# Fitting an antibody to a charged strand and its neighboring helix

How can a binder satisfy exposed backbone, opposite charges and greasy side chains all at once? That is the problem posed by this site on a dinitrogenase iron-molybdenum cofactor biosynthesis domain-containing protein from a Candidatus Bathyarchaeota archaeon. All structures and binding effects here are computed predictions, not laboratory measurements.

Target: MTSMNGLKIAVPTKSHAGLEDTVSEVFGKAKTFTIVEVENSQIKNVRVIENPAASYDYGAGPVAVKTLADLKVNCVMAVEFGPGASGLLEHYGIKKILVKPNTKVEDVVKENLVKLKV

Starting antibody Fv: VH: QVQLVQSGAEVKKPGASVKVSCKGSGYTSTANLLHWVRQAPGQRLEWIGEILPLFGIPKYNQKFKGRVTLTVDISASTAYMELSSLRSEDTAVYYCARMSLEITPGHREDIWGQGTLVTVSS VL: DVVMTQSPLSLPVTPGEPASISCRSSQSLLDSAGYERLNWYLQKPGQSPQLLIYGASNRASGVPDRFSGSGSGTDFTLKISRVEAEDVGVYYCMQSLVSPHTFGQGTKVEIK

Modelled complex:
Amino acid sequence: MTSMNGLKIAVPTKSHAGLEDTVSEVFGKAKTFTIVEVENSQIKNVRVIENPAASYDYGAGPVAVKTLADLKVNCVMAVEFGPGASGLLEHYGIKKILVKPNTKVEDVVKENLVKLKV
Amino acid sequence: QVQLVQSGAEVKKPGASVKVSCKGSGYTSTANLLHWVRQAPGQRLEWIGEILPLFGIPKYNQKFKGRVTLTVDISASTAYMELSSLRSEDTAVYYCARMSLEITPGHREDIWGQGTLVTVSS
Amino acid sequence: DVVMTQSPLSLPVTPGEPASISCRSSQSLLDSAGYERLNWYLQKPGQSPQLLIYGASNRASGVPDRFSGSGSGTDFTLKISRVEAEDVGVYYCMQSLVSPHTFGQGTKVEIK
Repeated sequence: MTSMNGLKIAVPTKSHAGLEDTVSEVFGKAKTFTIVEVENSQIKNVRVIENPAASYDYGAGPVAVKTLADLKVNCVMAVEFGPGASGLLEHYGIKKILVKPNTKVEDVVKENLVKLKV
Repeated sequence: QVQLVQSGAEVKKPGASVKVSCKGSGYTSTANLLHWVRQAPGQRLEWIGEILPLFGIPKYNQKFKGRVTLTVDISASTAYMELSSLRSEDTAVYYCARMSLEITPGHREDIWGQGTLVTVSS
Repeated sequence: DVVMTQSPLSLPVTPGEPASISCRSSQSLLDSAGYERLNWYLQKPGQSPQLLIYGASNRASGVPDRFSGSGSGTDFTLKISRVEAEDVGVYYCMQSLVSPHTFGQGTKVEIK
């Protein structure tokens, strides 16, 4: 059994480039989520998933948040959170960090690690 | 160990309906879409539709508009495809498939049910 | 509907030899995230389809490295570097960019 230590950080992204990807301007209908696992202030794993909310016309915020909660995400770093999505993230205990648009995923994650006590 | 187990073969008359079940695990995850695909004898695979299991949000191939309904019973870990107004050309093997939303290289695993033969004959 | 065209439709092979299957789509399969929405499936005799390749070139979990996919836009290729007896069956490409998702005609690979 492989133990998963540290934090899972979700970043809504525009493509599938992982750490080289760019933070999406939107959360709920972002094309993808880049999931960055951090341990001891170091990035240990990167995965990219399609955002299921992007392919549906309704309920984008709740679908996106539930997707991240099911993936056991601890924190979302995004440009914006709508009020519905913000409340749901809080309900699931997922920390929210506001970041600038068009910033590289790797930079955003590394710049905000101090806020996560990793 | 994720497995999808489908209900048994069915024989139907034209105009009837059929409801195929697909039992498995992981229907509480939105990181996977459940798809339905059929294959008529000697023909290519044909996509029927997909459903986002936890939220029950379906998308349908317009070819089947009005005749197909996809649902999920989360508590029973079972998805259903119901096809109404059956015709002889609906004779096919019907598959459910849990298709991952993973696009990271090397990480995707899809799971297919064993298939359900539906025969429509007068 | 996006038309998927495979070539050849029948591919007799000698074990140990390479095999190559072409798939062409009636429109580009590149999505807005830069991802190629092209998958390859194998349906062995009497079995359900199984995923071999996704995103045009990514091997699914557990797929042997003798299988490789390439191509972009409208032209895609599946290669088997050394065909084994267990590789017989029908190979399908599938696009998932546009609803309805559509499959190619299939390429039947068999031992000659």

Numbering runs sequentially along each chain, without an antibody scheme. Initially, CDR-H3 pairs with the target strand from Arg47 to Glu50, CDR-H1 and CDR-H2 meet a helix and nearby Tyr56, and CDR-L1 covers target Ser15 and His16. Each design modifies the running best, at first the starting antibody.

## Around the strand and helix

Assuming the heavy chain acquires methionine in place of Ile51 and phenylalanine in place of Ile103, the complex is predicted to be less stable. Met51 only grazes target Tyr56. Phe103 keeps the backbone hydrogen bond to target Val48 and contact with His16, but loses isoleucine's packing along Val48, Ile49 and Glu50. The ring may fit the strand poorly, though neither swap is tested alone.

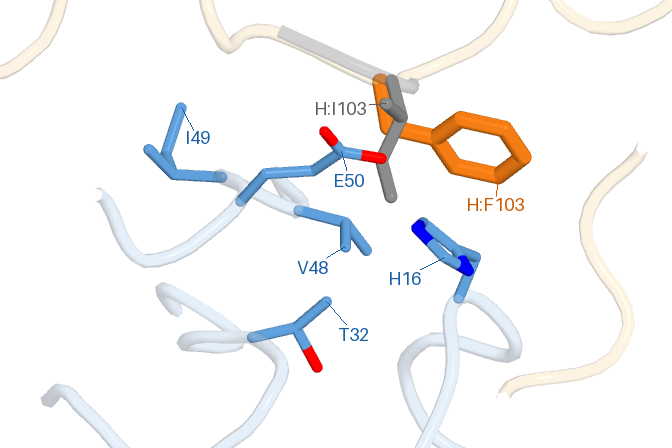
Phenylalanine in place of heavy-chain Ile103 near target His16, Val48 and Glu50, with the old side chain gray, the new orange and the target blue. In every panel, a dashed line is a polar contact in that particular model; the description keeps to bonds found in a majority of the models.

Arginine in place of heavy-chain Thr28 is expected to leave the complex about as stable. A glancing contact with target Asp70 gives way to a hydrogen bond to Lys66, but this uses the binder's backbone and needs no arginine side chain.

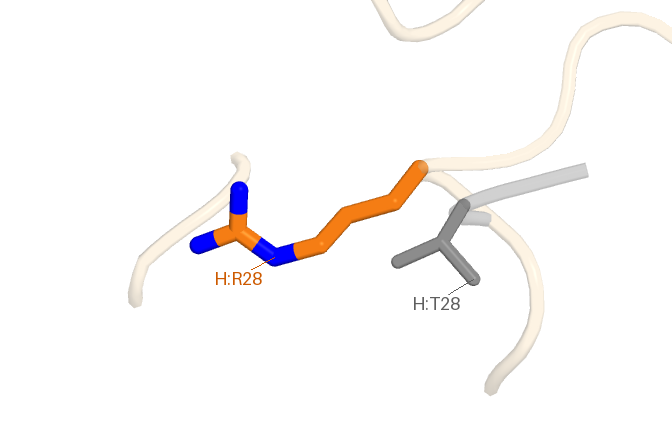
Arginine in place of heavy-chain Thr28, with no target residue close enough to draw.

Modeled next is phenylalanine in place of both light-chain Tyr35 and Arg37, and it appears to impair binding severely. Phe35 still rests against target His16. Phe37 touches target Glu50 but cannot reproduce arginine's salt bridge, a plausible source of the pair's cost.

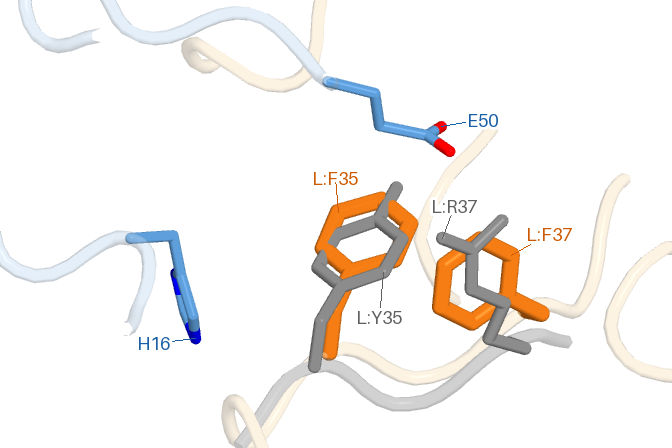
Phenylalanine in place of light-chain Tyr35 and Arg37, beside target His16 and Glu50.

For the heavy-chain variant with leucine in place of Glu50 and methionine in place of Leu52, predicted binding strength stays about level. Leu50 brushes target Tyr56, while Met52 keeps that tyrosine contact and adds target Pro52 and Val63. Broader contact brings no evident gain.

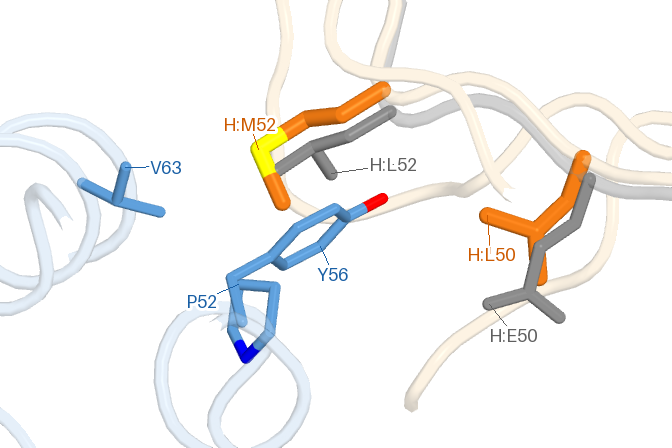
Leucine in place of heavy-chain Glu50 and methionine in place of Leu52, near target Pro52, Tyr56 and Val63.

Lysine in place of heavy-chain Glu102: a large predicted impairment. Glutamate forms a salt bridge with target Arg47, so a positive replacement may be repelled. The variant cannot be placed reliably, leaving its contacts unknown.

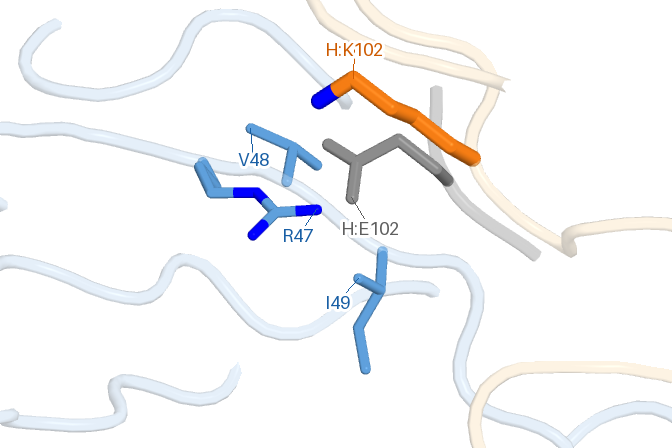
Lysine in place of heavy-chain Glu102, overlaid on the earlier pose beside target Arg47, Val48 and Ile49.

The variant with tryptophan in place of light-chain Ser32 shows poorer predicted binding. Serine skims target Lys14 and Lys31, whereas tryptophan lies against both and Ser15. Meanwhile, contact with target Ile49 passes from heavy-chain Ile103 to Glu102, suggesting that the bulk disturbs the fit elsewhere.

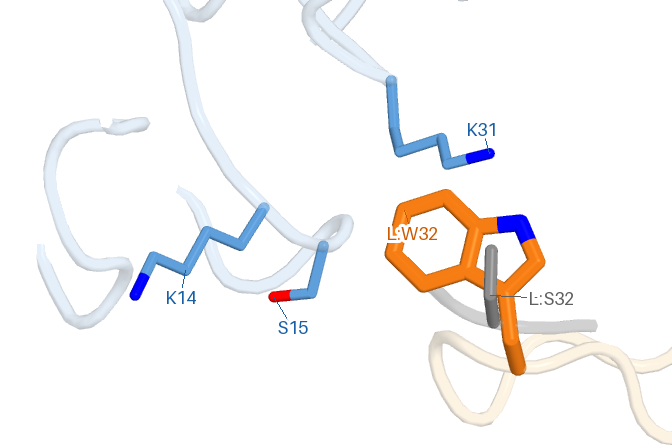
Tryptophan in place of light-chain Ser32, beside target Lys14, Ser15 and Lys31.

## Near target Arg47, Leu71 and Glu50

Assuming the binder acquires leucine in place of heavy-chain His107, the complex is predicted to be more stable. Histidine hardly reaches target Arg47, while leucine settles against it. Even a charged arginine offers a hydrocarbon stretch, which may suit leucine. This design becomes the running best.

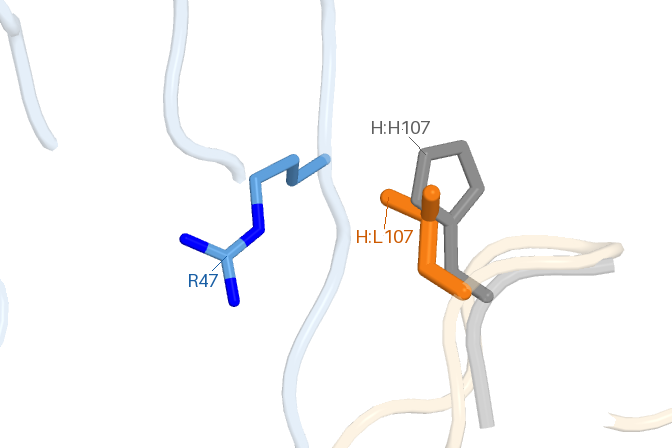
Leucine in place of heavy-chain His107, beside target Arg47.

Glutamine in place of heavy-chain Tyr27, with leucine in place of Ala31, is expected to leave stability essentially unchanged. Position 27 has no lasting target contact either way. Leu31 meets target Ile49 and Leu71, where alanine only grazes the latter, but heavy-chain Thr30 loses its backbone hydrogen bond to target Asp70. Gain and loss may cancel, and neither swap is kept.

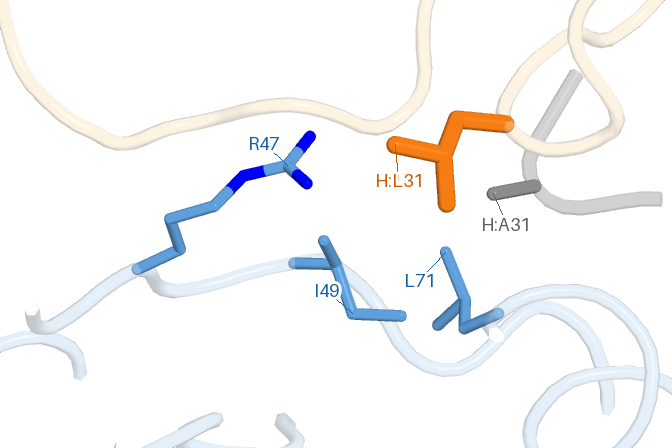
Leucine in place of heavy-chain Ala31, near target Arg47, Ile49 and Leu71.

Modeled here are valine in place of heavy-chain Ala31 and arginine in place of Ile103, and together they appear to enhance binding. Valine makes fuller contact with target Leu71. Arginine gives up packing against target His16 and Ile49, but preserves the backbone bond to Val48 and adds a salt bridge to Glu50. Either swap could contribute, and both join heavy-chain Leu107 in the running best.

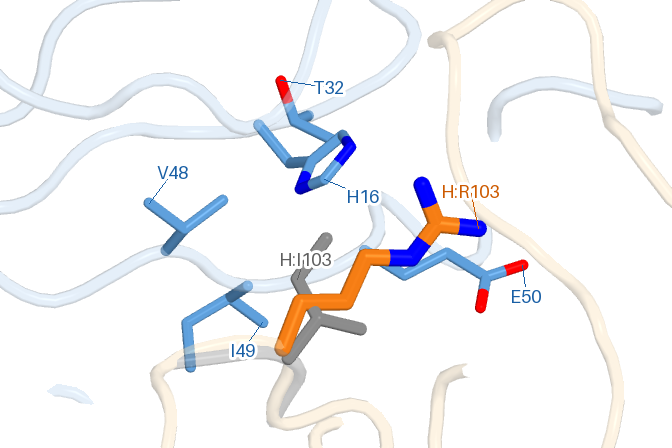
Arginine in place of heavy-chain Ile103, near target His16, Val48 and Glu50.

## Hydrogen bonds along the helix and strand

For the heavy-chain variant with glutamate in place of Leu54 and tyrosine in place of Thr104, predicted binding strength shrinks sharply. Glu54 retains packing with target Lys66 and adds a salt bridge, but approaches the like-charged Asp70. Tyr104 covers target Val46 through Val48 without threonine's hydrogen bonds to Val48. Heavy-chain Thr30 also loses hold of target Thr67, so several causes are possible.

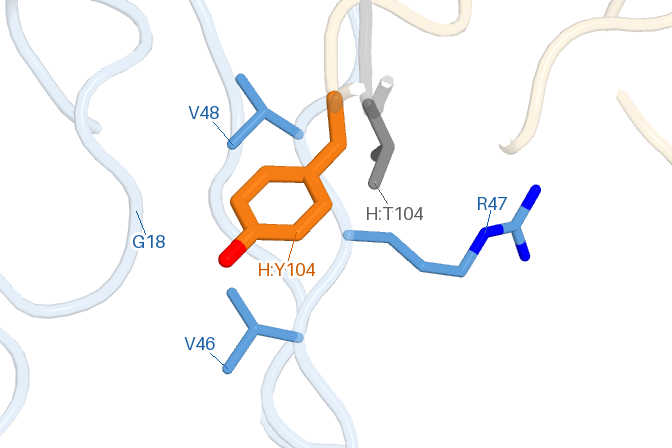
Tyrosine in place of heavy-chain Thr104, near target Val46, Arg47 and Val48.

Asparagine in place of heavy-chain Thr30, with glutamate in place of Arg103: a large predicted impairment. The antibody sits differently. Position 30 leaves target Thr67 and Asp70 for Gly59 and Val63, while position 103 leaves the strand for Gly82, Pro83 and Ala85. Repulsion from target Glu50 may encourage the move.

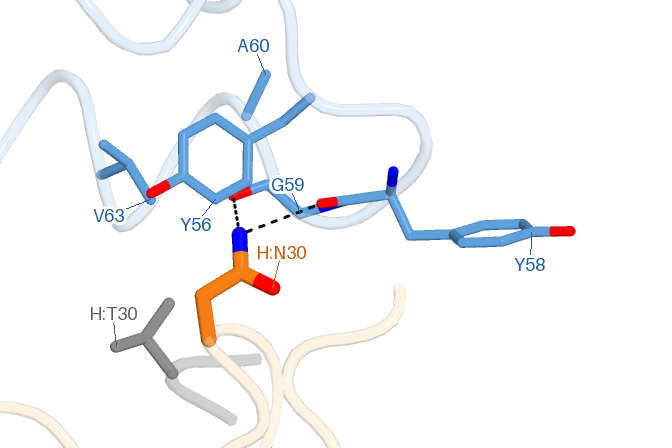
Asparagine in place of heavy-chain Thr30 near target Tyr56, Gly59 and Val63, with the old binder overlaid on the new pose.

The variant with asparagine in place of heavy-chain Arg103 shows much poorer predicted binding. The backbone bond to target Val48 survives, as does packing against Val48 and Glu50, but the salt bridge disappears. This lone swap shows that the side chain matters, probably through its charge and reach.

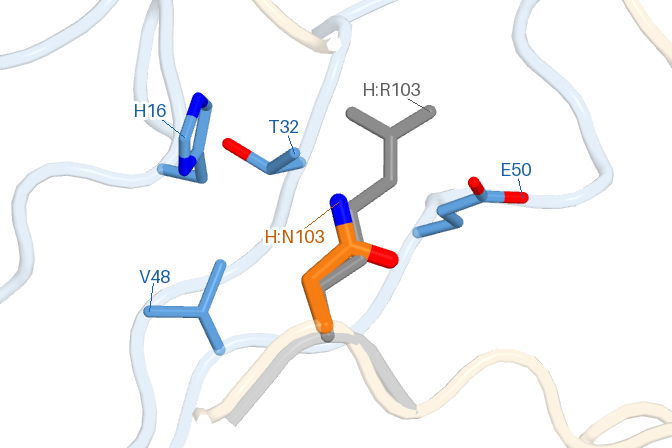
Asparagine in place of heavy-chain Arg103, near target His16, Val48 and Glu50.

Assuming the binder acquires tryptophan in place of heavy-chain Leu101, the complex is predicted to be far less stable. Local contacts with target Glu50 and Pro52 persist. At the helix, however, heavy-chain Val31 and Leu54 gain packing while Thr30 loses its hydrogen bonds to target Thr67. The larger ring may shift how the antibody sits.

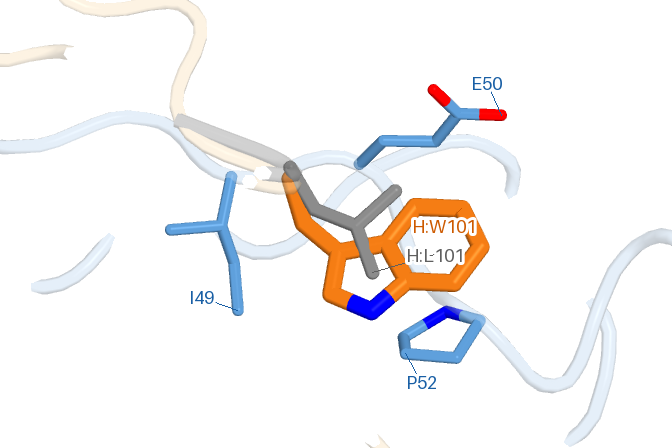
Tryptophan in place of heavy-chain Leu101, beside target Ile49, Glu50 and Pro52.

## CDR-H3 and the flanking loops

Tryptophan in place of heavy-chain Thr104, with glutamine in place of light-chain Ser32, is expected to weaken the complex. Trp104 spreads onto target Gly18 and Val46, trading the hydrogen bonds with Val48 for bonding to Val46's backbone. Gln32 still touches target Lys31 but loses its backbone hydrogen bond. Added packing apparently fails to repay these losses.

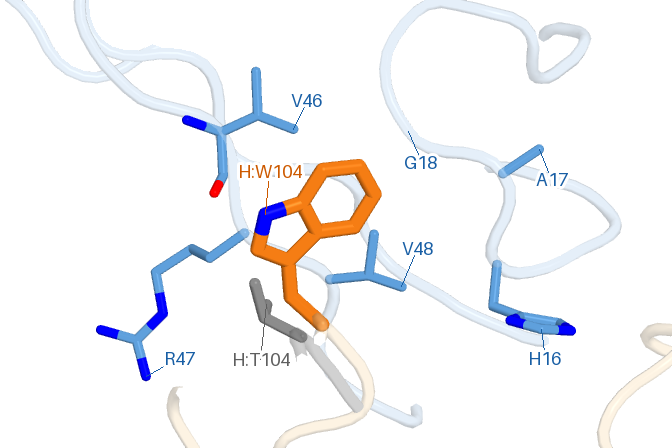
Tryptophan in place of heavy-chain Thr104, near target Gly18, Val46, Arg47 and Val48.

Modeled in this design is threonine in place of light-chain Gly34, and it appears to leave binding largely unaffected. Either residue bonds to target His16 through its own backbone, which may explain the tolerance. The running best keeps glycine.

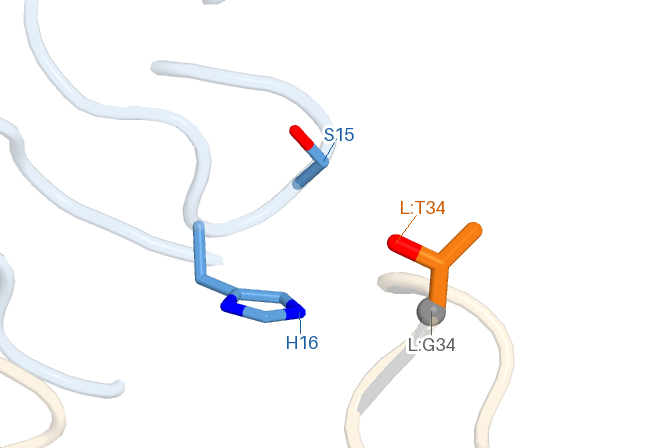
Threonine in place of light-chain Gly34, beside target Ser15 and His16.

For the variant with glycine in place of heavy-chain Arg108, predicted binding strength falls steeply. Arginine has no stable target contact and the variant's placement is uncertain, so contacts do not explain this. Glycine might make CDR-H3 too flexible.

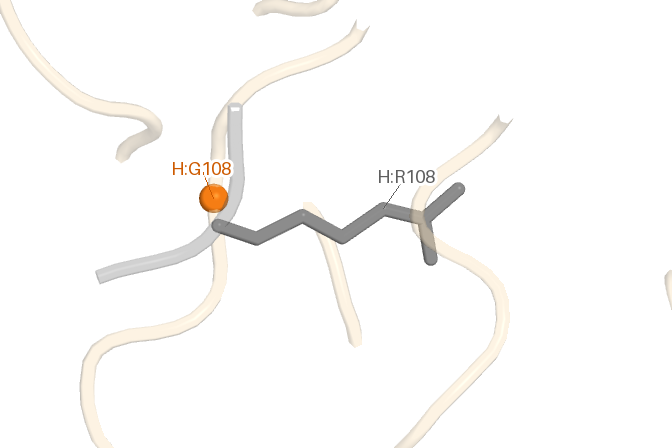
Glycine in place of heavy-chain Arg108, overlaid on the earlier pose, with no target residue close enough to draw.

Tyrosine in place of heavy-chain Lys59, with serine in place of Arg103: a large predicted impairment. Tyr59 exchanges a hydrogen bond to target Ser55 for packing against Tyr56. Ser103 hydrogen-bonds to target His16 and Val48 but cannot form the Glu50 salt bridge. That loss echoes the asparagine design, although either swap could contribute here.

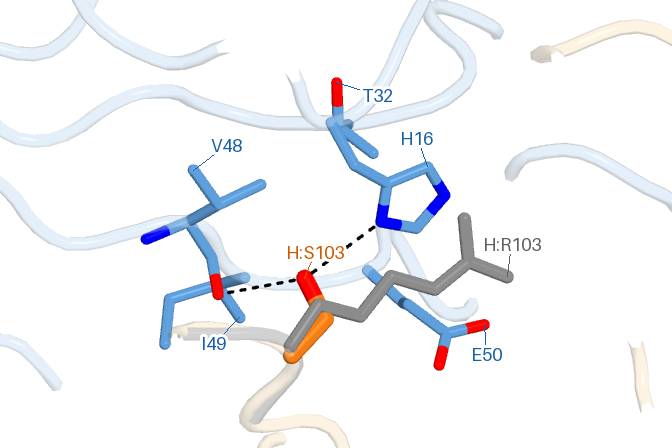
Serine in place of heavy-chain Arg103, near target His16, Val48 and Glu50.

## The whole interface

The best design overall carries valine in place of Ala31, arginine in place of Ile103 and leucine in place of His107, all in the heavy chain. Its predicted binding is far better than the starting antibody's, and its interface is modeled with confidence.

Final design: VH: QVQLVQSGAEVKKPGASVKVSCKGSGYTSTVNLLHWVRQAPGQRLEWIGEILPLFGIPKYNQKFKGRVTLTVDISASTAYMELSSLRSEDTAVYYCARMSLERTPGLREDIWGQGTLVTVSS VL: DVVMTQSPLSLPVTPGEPASISCRSSQSLLDSAGYERLNWYLQKPGQSPQLLIYGASNRASGVPDRFSGSGSGTDFTLKISRVEAEDVGVYYCMQSLVSPHTFGQGTKVEIK

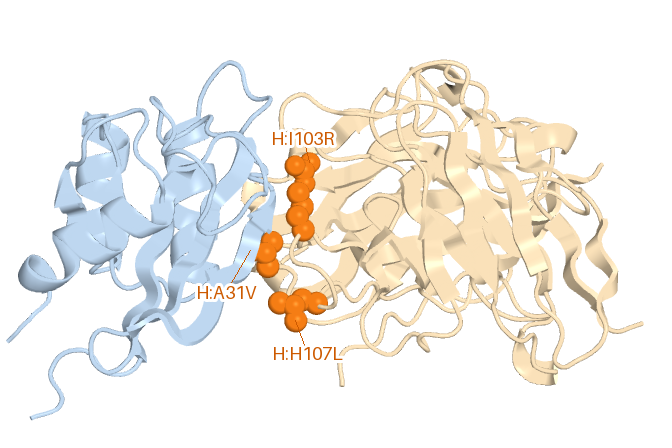
The final complex, with the target pale blue, the binder pale orange and the changed side chains as orange spheres.

The predictions favor a CDR-H3 that pairs with the target strand and complements its charges. Heavy-chain positions 101, 103 and 104 supply backbone hydrogen bonds, with leucine preferred at 101 and threonine, whose hydroxyl also bonds, at 104. Target Arg47 is best met by acidic heavy-chain Glu102 and nonpolar Leu107, and target Glu50 by arginines at heavy-chain 103 and light-chain 37.

At the helix, the favored arrangement keeps heavy-chain Thr30 hydrogen-bonded to target Thr67 and Asp70, with nonpolar heavy-chain Val31 against target Leu71. Hydrophobic heavy-chain residues 52, 54, 55 and 57 cover target Tyr56, Val63 and Lys66, while light-chain Tyr35 rests on target His16.

The predictions argue against removing the salt bridges to the strand, placing bulky aromatics at heavy-chain 101, 103 or 104 or light-chain 32, and putting glycine at heavy-chain 108, though some of that evidence comes from paired swaps. They favor extra packing only where the strand pairing and the helix hydrogen bonds survive.